Mutating a minibinder against N-formylglutamate amidohydrolase

The starting design is a highly charged minibinder of 81 residues, modelled as three helices with connecting loops. It has no reliably predicted seat on its target, an N-formylglutamate amidohydrolase from Gammaproteobacteria. Every structure and outcome here comes from computation, with nothing measured at the bench.

Target sequence: MDHHSDFLGPDEPPPFEILDVAPAYPTLLVCDHATNRIPRRLGGLGVSAVDLETHFALDIGAASVTRAMSASLSLPAVLSGYSRLVVDCNRRLDDPTAFPPYFEEIFVPGNQGLTHEDRQARADALYWTYHRAVRDQLTALEAHAQAPAMLAIHSFTPQLNGQRRPWDIGILWDKDPRIPMPLLEALRREPAIVVGDNEPYSGKHPHDFTIDYHAEEAGLAHVSIEIRQDLIATPEGAERWAGILGEALQPILADPGLYTNWTA

Starting binder: RSSEERERERERFKRLVRQLEELRDELERSRRRRDDRDDDYDFRDVEDLYSEFEKIFMEIFRLLRSSNSDEFRDFLRMFRR

Co-folded model of the target and the binder:
Amino acid sequence: MDHHSDFLGPDEPPPFEILDVAPAYPTLLVCDHATNRIPRRLGGLGVSAVDLETHFALDIGAASVTRAMSASLSLPAVLSGYSRLVVDCNRRLDDPTAFPPYFEEIFVPGNQGLTHEDRQARADALYWTYHRAVRDQLTALEAHAQAPAMLAIHSFTPQLNGQRRPWDIGILWDKDPRIPMPLLEALRREPAIVVGDNEPYSGKHPHDFTIDYHAEEAGLAHVSIEIRQDLIATPEGAERWAGILGEALQPILADPGLYTNWTA
Amino acid sequence: RSSEERERERERFKRLVRQLEELRDELERSRRRRDDRDDDYDFRDVEDLYSEFEKIFMEIFRLLRSSNSDEFRDFLRMFRR
Repeated sequence: MDHHSDFLGPDEPPPFEILDVAPAYPTLLVCDHATNRIPRRLGGLGVSAVDLETHFALDIGAASVTRAMSASLSLPAVLSGYSRLVVDCNRRLDDPTAFPPYFEEIFVPGNQGLTHEDRQARADALYWTYHRAVRDQLTALEAHAQAPAMLAIHSFTPQLNGQRRPWDIGILWDKDPRIPMPLLEALRREPAIVVGDNEPYSGKHPHDFTIDYHAEEAGLAHVSIEIRQDLIATPEGAERWAGILGEALQPILADPGLYTNWTA
Repeated sequence: RSSEERERERERFKRLVRQLEELRDELERSRRRRDDRDDDYDFRDVEDLYSEFEKIFMEIFRLLRSSNSDEFRDFLRMFRR
């Protein structure tokens, strides 16, 4: 299917961005919630410009960390081109929160009363195009290793419902320990860093799609990383955390034994 | 508002949250675990469940406007990343 469909105008950004970097390791970065962009035809979903700048519409700072890690580790990356409010690339399409009618205290008027045709148009234009790009990049990395690895970069708000979250960074995983365990160990050597093991969110939870769909089901090494947003909201903070993660990840990614299918 | 009215609202909220959780479970059970990498996913298969979810969710949203928003904090966590 040609993505020159009517859903996006000819001057609108594509549904994904690829950082086409010669890979130093057979590993792909992904950023599902990279931007707050809403397709012009959807009129901002009726959400205010102020609310579109918040964590409801994107993972603040995650795209900056992803770009910095791609450059410093020499890893290719795929970033989503449109807001999670339009269709959440990190949800299964049969999960109604993939088209969120409501997010915390924010009402999303443009997501009320969606027809199946409305959902189909968004999925075809933004969701499957993104996930095909991720699959294509993993397939290209198979030229370098049998089972390439995948790193998902996210961020989380420092407060939820008025309650401060203590973690600087969360490492999210379920069964495959090959990246999460040594990453946790490396990060914990820095006593100033408060590291969450499946905190604030758990990789055991069934609602996350991207890691499960592309990596876990195929036995590829993977991890999902959540960084607290205030730490990475500036270019300097994003560079700092990309550096911390790069140092921790480099010896893990350099192990050729990582790139085999997990058979737990 | 009397303590009886506040208790009835809490009970209504709890019932709506249980209904929403049951509907979400039904949607997950009805999904096909497929290596479906094409772009022909068909939302007609779950349209009635989506419609029911939206109706229950809007009732919860009305309660958020008319009652103690602190009681809905755990509900918000159910739909968070």

Each round applies mutations to the current lead, meaning the best design so far, and is judged against it. Residues numbered up to 81 are the binder's, and all the target residues discussed have higher numbers.

1. With Arg24Phe + Arg37Tyr, computed binding goes up sharply over the starting design. The binder now takes a defined position. Phe24, in the first helix, rests on target Pro96. Tyr37, in the following loop, lies among target Arg92, Leu93, Tyr127, Trp128, Phe209 and Tyr213, hydrogen bonding to Tyr127 and the Leu93 backbone, while its own backbone bonds to Tyr213. A largely aromatic patch with an arginine of its own plausibly suits tyrosine better than another positive charge, though the two mutations cannot be credited separately. This design becomes the current lead.

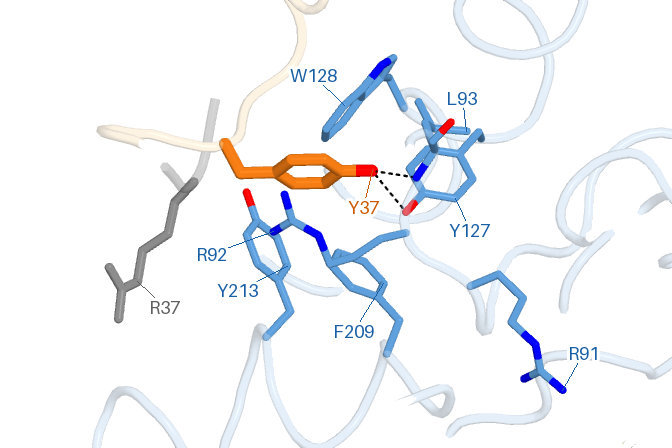
Arg37Tyr, with the old binder laid onto the new pose, the old side chain gray, the new one orange, and target residues including Leu93, Tyr127, Trp128 and Tyr213 blue. Throughout, dashed lines are the polar contacts of just the one model drawn; the text follows the consensus of the predictions, so the two can differ.

2. Leu27Lys + Arg80Trp leaves computed binding about where it was. In the first helix, Lys27 keeps the leucine's contact with target Asp94 and adds Asp95. In the tail, Arg80 only grazes target Phe103 and Glu104, whereas tryptophan lies against Thr97, Pro100, Tyr102 and Phe103. Losses elsewhere, including binder Phe57 against target Pro101, may offset the new packing. Neither mutation is kept.

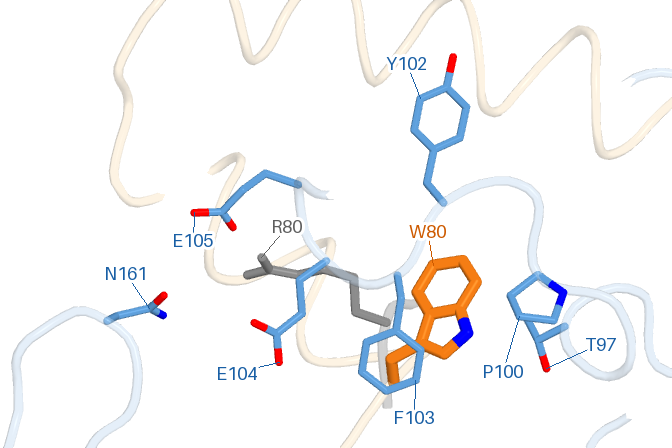
Arg80Trp beside target Thr97, Pro100, Tyr102 and Phe103.

3. Phe43Gln + Arg81Glu sends computed binding far down, and the binder can no longer be placed with confidence. In the current lead, Phe43 of the second helix nestles among target Leu93, Phe99, His116, Arg119, Gln120 and Ala123, and the terminal Arg81 forms a salt bridge with target Asp208. Glutamine would give up much of that nonpolar packing, and glutamate would face a like charge. Either could be responsible, and both are dropped.

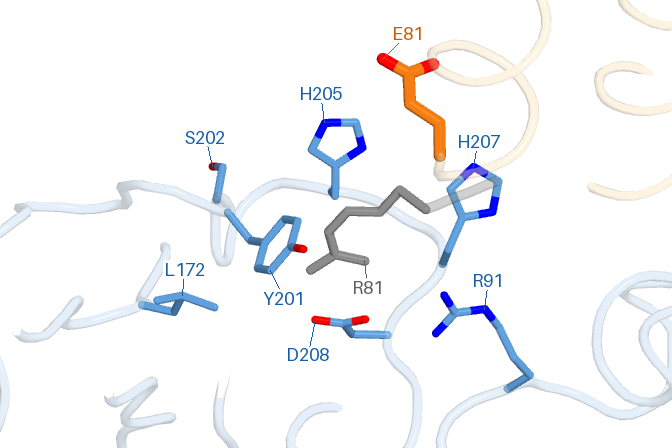
Arg81Glu, laid onto the earlier design's pose, near target Arg91, Tyr201 and Asp208.

4. The next pair is Phe53Val + Glu54Leu, and computed binding goes down. On the second helix, Phe53 spans target Pro96 and Pro101, but valine reaches only Pro96. Leu54 offers little in return, exchanging the glutamate's faint contacts with target Gly113 and Arg119 for a faint one with Pro101. Aromatic rings stack well on prolines, so losing the ring is a likely cost. The current lead stands.

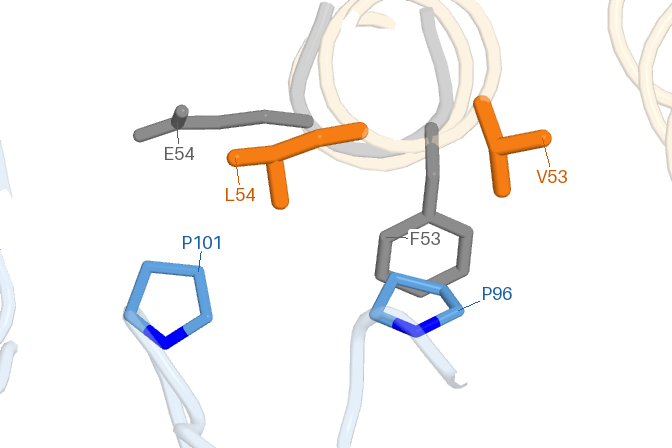
Phe53Val + Glu54Leu with target Pro96 and Pro101, the old binder laid onto the new pose.

5. Arg77Gln + Phe79Trp makes no appreciable difference to computed binding. Gln77, in the third helix, skims target Asn161 as the arginine does and also brushes Leu160. Trp79 sits more firmly on target Thr97 than phenylalanine, but binder Met58 loses its contact with target Phe107. Extra aromatic bulk in the tail again brings no net gain, and the pair is set aside.

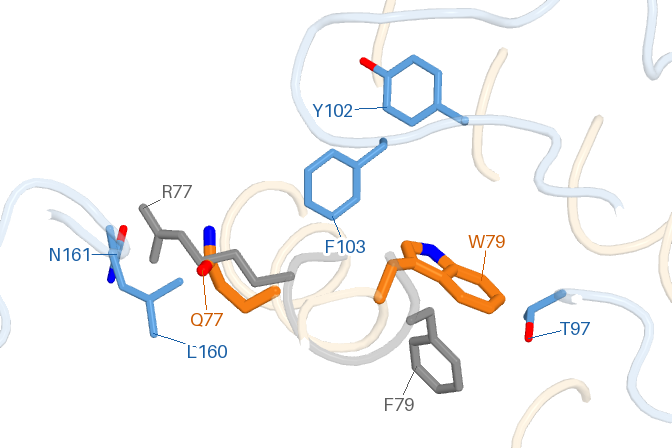
Arg77Gln + Phe79Trp near target Thr97, Leu160 and Asn161, the old binder laid onto the new pose.

6. After Phe43Leu + Phe57Pro, computed binding goes down. Leu43 holds on to target Leu93, Arg119 and Gln120 but misses Phe99, His116 and Ala123, suggesting that it underfills the site. Pro57 keeps target Tyr102 and loses Pro101, and proline may also strain the second helix because it has no backbone amide hydrogen to donate. Both phenylalanines stay.

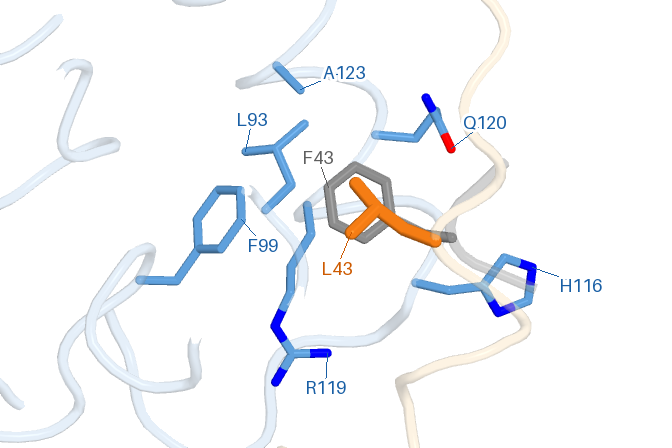
Phe43Leu among target Leu93, Phe99, His116, Arg119, Gln120 and Ala123.

7. Tyr37Lys + Phe57Ala brings computed binding down. Lys37 makes no lasting contact with the target, so the tyrosine's packing and hydrogen bonds vanish, and nearby binder Asp39 loses its salt bridge to target Arg132. Ala57 still touches target Tyr102 but not Pro101. The result fits a preference for a ring over a positive charge at position 37, although the alanine may share the blame. The current lead is unchanged.

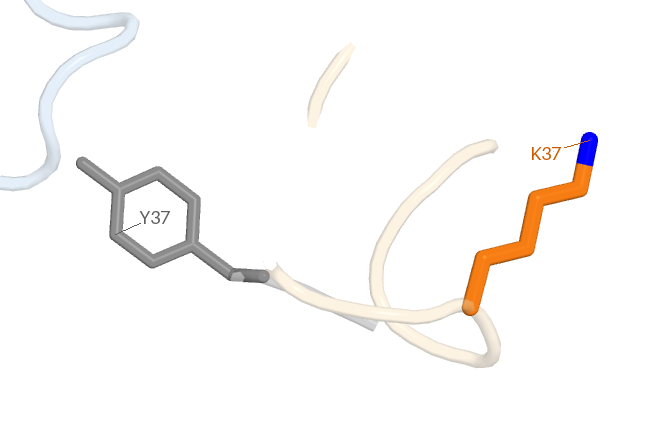
Tyr37Lys, with the old binder laid onto the new pose and no target residues drawn.

8. With Phe43His + Phe57Asp, computed binding goes down steeply, and no dependable pose remains. Histidine keeps a ring at position 43, but a smaller, more polar one that probably suits target Leu93 and Phe99 poorly. Aspartate puts a charge where Phe57 covers target Pro101 and Tyr102. Two nonpolar patches are presumably weakened together, and the variant is discarded.

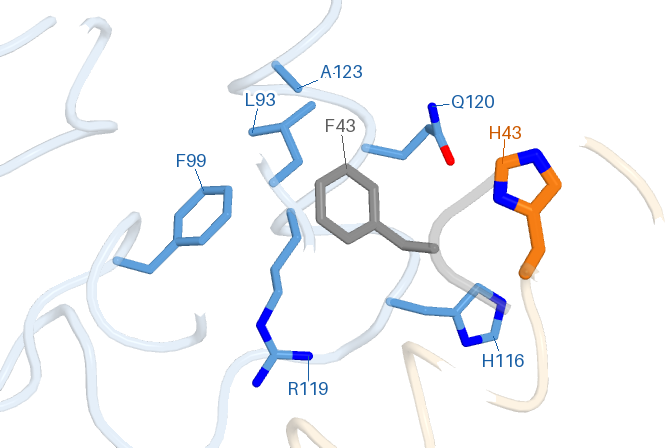
Phe43His, laid onto the earlier design's pose, with target Leu93, Phe99, His116 and Gln120.

9. Leu27Tyr + Tyr41Glu takes computed binding a long way down, leaving the binder's position uncertain. In the current lead, the loop residue Tyr41 lies against target Leu93 and Trp128 and hydrogen bonds to the Asp94 backbone. Glutamate would remove the ring and bring a negative charge near that aspartate. Leu27 also touches target Asp94, so crowding by the larger tyrosine is another possibility. Neither is carried forward.

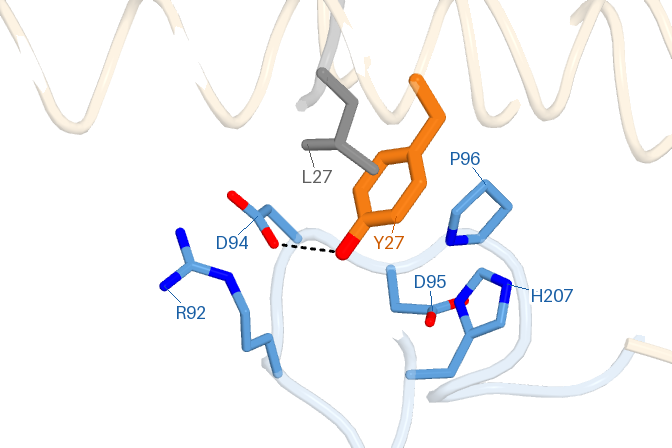
Leu27Tyr near target Arg92, Asp94, Asp95 and Pro96.

10. For Phe53Thr + Phe57Glu, computed binding goes down by a wide margin. Thr53 has no persistent hold on the target, abandoning Pro96 and Pro101. Glu57 stays against target Tyr102 and even hydrogen bonds to it, but also loses Pro101. A new polar bond seems poor compensation for uncovering the prolines, and the current lead remains.

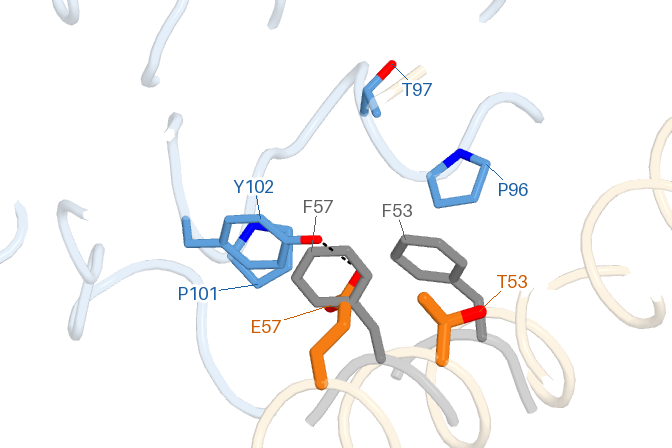
Phe53Thr + Phe57Glu opposite target Pro96, Thr97, Pro101 and Tyr102.

11. Tyr41Arg + Arg80Glu drives computed binding far down, with no trustworthy placement of the binder. Both charges have now fared badly at position 41, which suggests that the tyrosine's fit against target Leu93 and Trp128 matters. Glu80 could contribute too, since it would replace an arginine near target Glu104 with a like-charged neighbour. The pair is dropped.

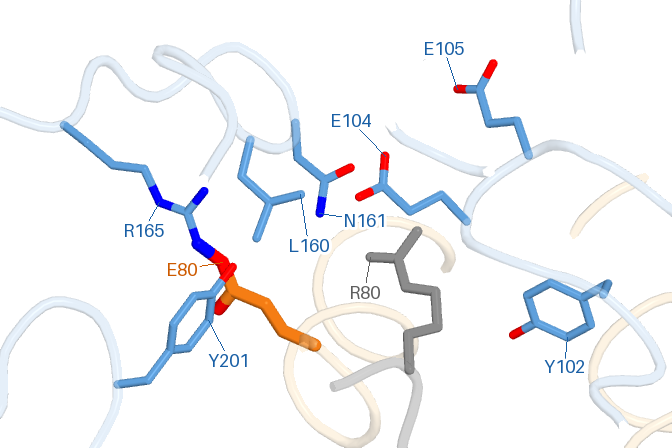
Arg80Glu with target Tyr102, Glu104, Glu105 and Asn161 among the residues drawn.

12. With Tyr50His + Phe61Val, both in the second helix, computed binding goes up. Tyr50 hydrogen bonds to the backbone of target Leu93 and Asp95. His50 bonds instead to the Asp94 backbone and to Arg119, keeping Pro96 while giving up Phe99. Val61 touches target Tyr102 and Phe107, just as the phenylalanine does. Along the same helix, Glu47 gains a bond to the target His116 backbone and Glu54 meets target Gln112, so the smaller side chains may let the helix settle differently. This becomes the current lead.

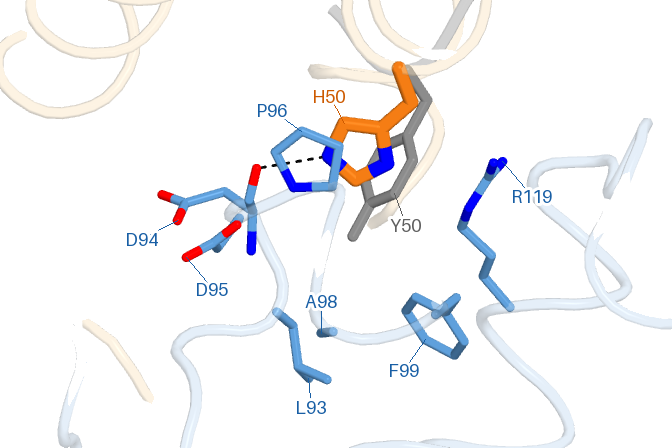
Tyr50His among target Leu93, Asp94, Asp95, Pro96 and Arg119.

13. Arg44Lys + Phe53Thr pulls computed binding down heavily. Lys44 preserves the arginine's contact with target His116, while Thr53 keeps target Pro96 but loses Thr97. Binder Glu47 also loses its bond to the His116 backbone, and binder Arg80 its salt bridge to target Glu104. Since lysine is a conservative substitute and rounds 4 and 10 point the same way, the missing ring is the likelier cause. Neither mutation is retained.

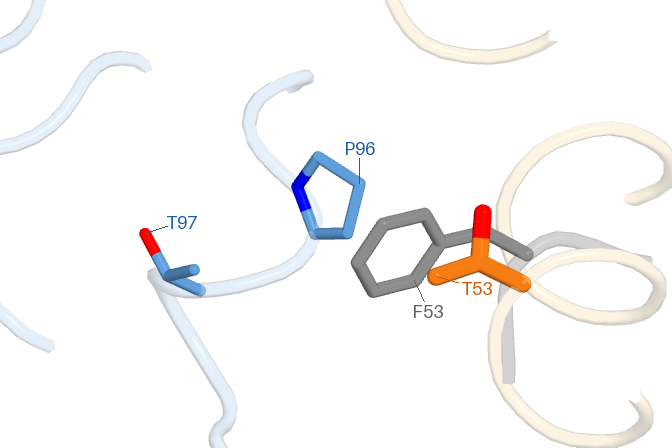
Phe53Thr beside target Pro96 and Thr97.

14. Phe53Tyr + Met58Gly moves computed binding up. Tyr53 retains target Pro96 and Thr97 and extends to Pro101. Gly58 barely reaches target Tyr102, giving up the methionine's packing on Pro101, Tyr102 and Phe107. Elsewhere, binder Val46 and Glu47 pick up target Asp94 and Thr115, respectively. Removing the methionine may make room for tyrosine at Pro101, but glycine usually destabilizes helices and may simply be tolerated. Both mutations enter the current lead.

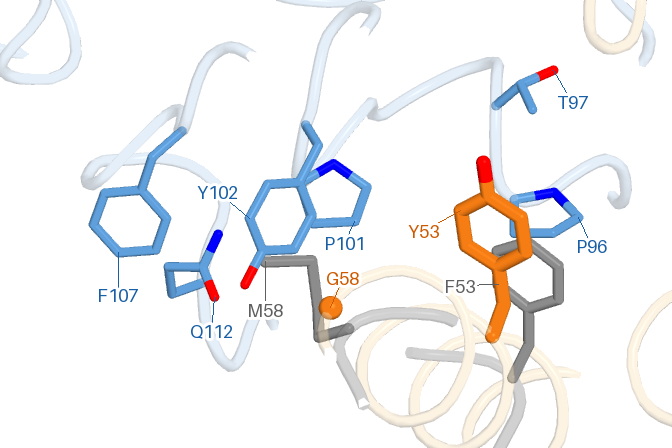
Phe53Tyr + Met58Gly with target Pro96, Thr97, Pro101, Tyr102 and Phe107.

15. After Phe43Trp + Arg73Lys, computed binding holds roughly steady. Trp43 occupies much the same site as phenylalanine, adding target Asp94 and a hydrogen bond to Gln120 while losing Ala123. Lys73, in the third helix, firms up a glancing contact with target Asn161. Binder Tyr37 and Tyr41 both come away from target Leu93, perhaps the price of the larger ring. The current lead is kept.

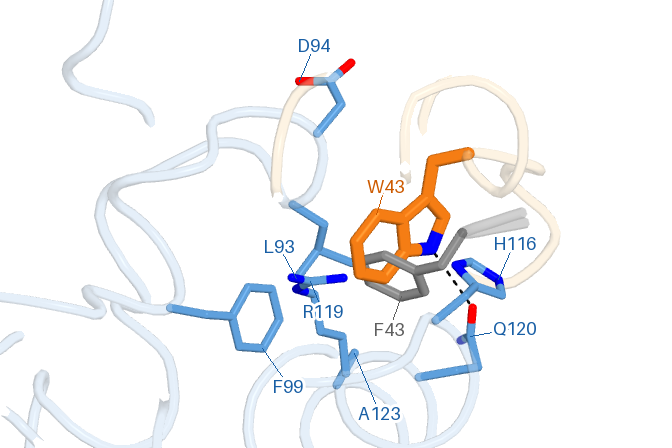
Phe43Trp among target Leu93, Asp94, Phe99, His116 and Gln120.

The best design is the one from round 14, carrying Arg24Phe + Arg37Tyr + Tyr50His + Phe53Tyr + Met58Gly + Phe61Val. Its computed binding is far above that of the start, and its interface is confidently predicted.

Final binder: RSSEERERERERFKRLVRQLEELFDELERSRRRRDDYDDDYDFRDVEDLHSEYEKIFGEIVRLLRSSNSDEFRDFLRMFRR

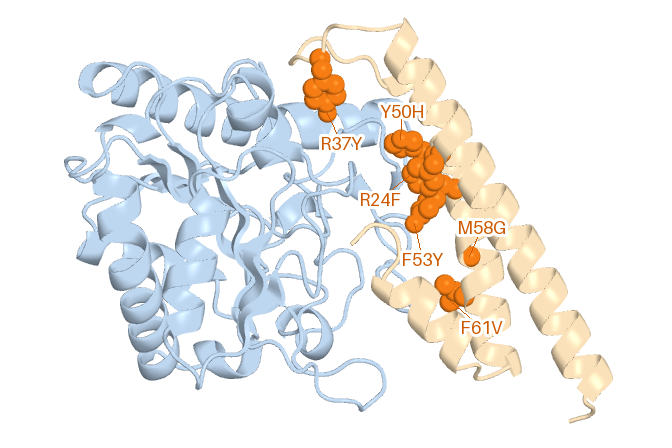
The whole final complex, with the target pale blue, the binder pale orange, and side chains that differ from the start as orange spheres.

The predictions favor a binder whose first loop and second helix present aromatic side chains to this target. Tyrosine suits position 37, against target Tyr127, Trp128 and Phe209, and position 41, beside target Leu93. Position 43 does best with phenylalanine or tryptophan between target Leu93, Phe99 and His116. Position 53 wants a ring over the target prolines, and Phe57 on target Tyr102 outperforms every variant that replaces it. Histidine at 50 with valine at 61 is favored as a pair, as is tyrosine at 53 with glycine at 58.

Around this core, the final model pairs binder Arg31 with target Asp94, binder Asp39 with target Arg132, and binder Arg77, Arg80 and Arg81 with the acidic target residues Asp95, Glu104 and Glu105. Because the mutations all come in pairs, preferences at single positions remain inferences. With that caution, the predictions argue against charges at 37, 41 and 57, small or strongly polar replacements at 43 and 53, proline or alanine at 57, and glutamate at the last two positions of the tail.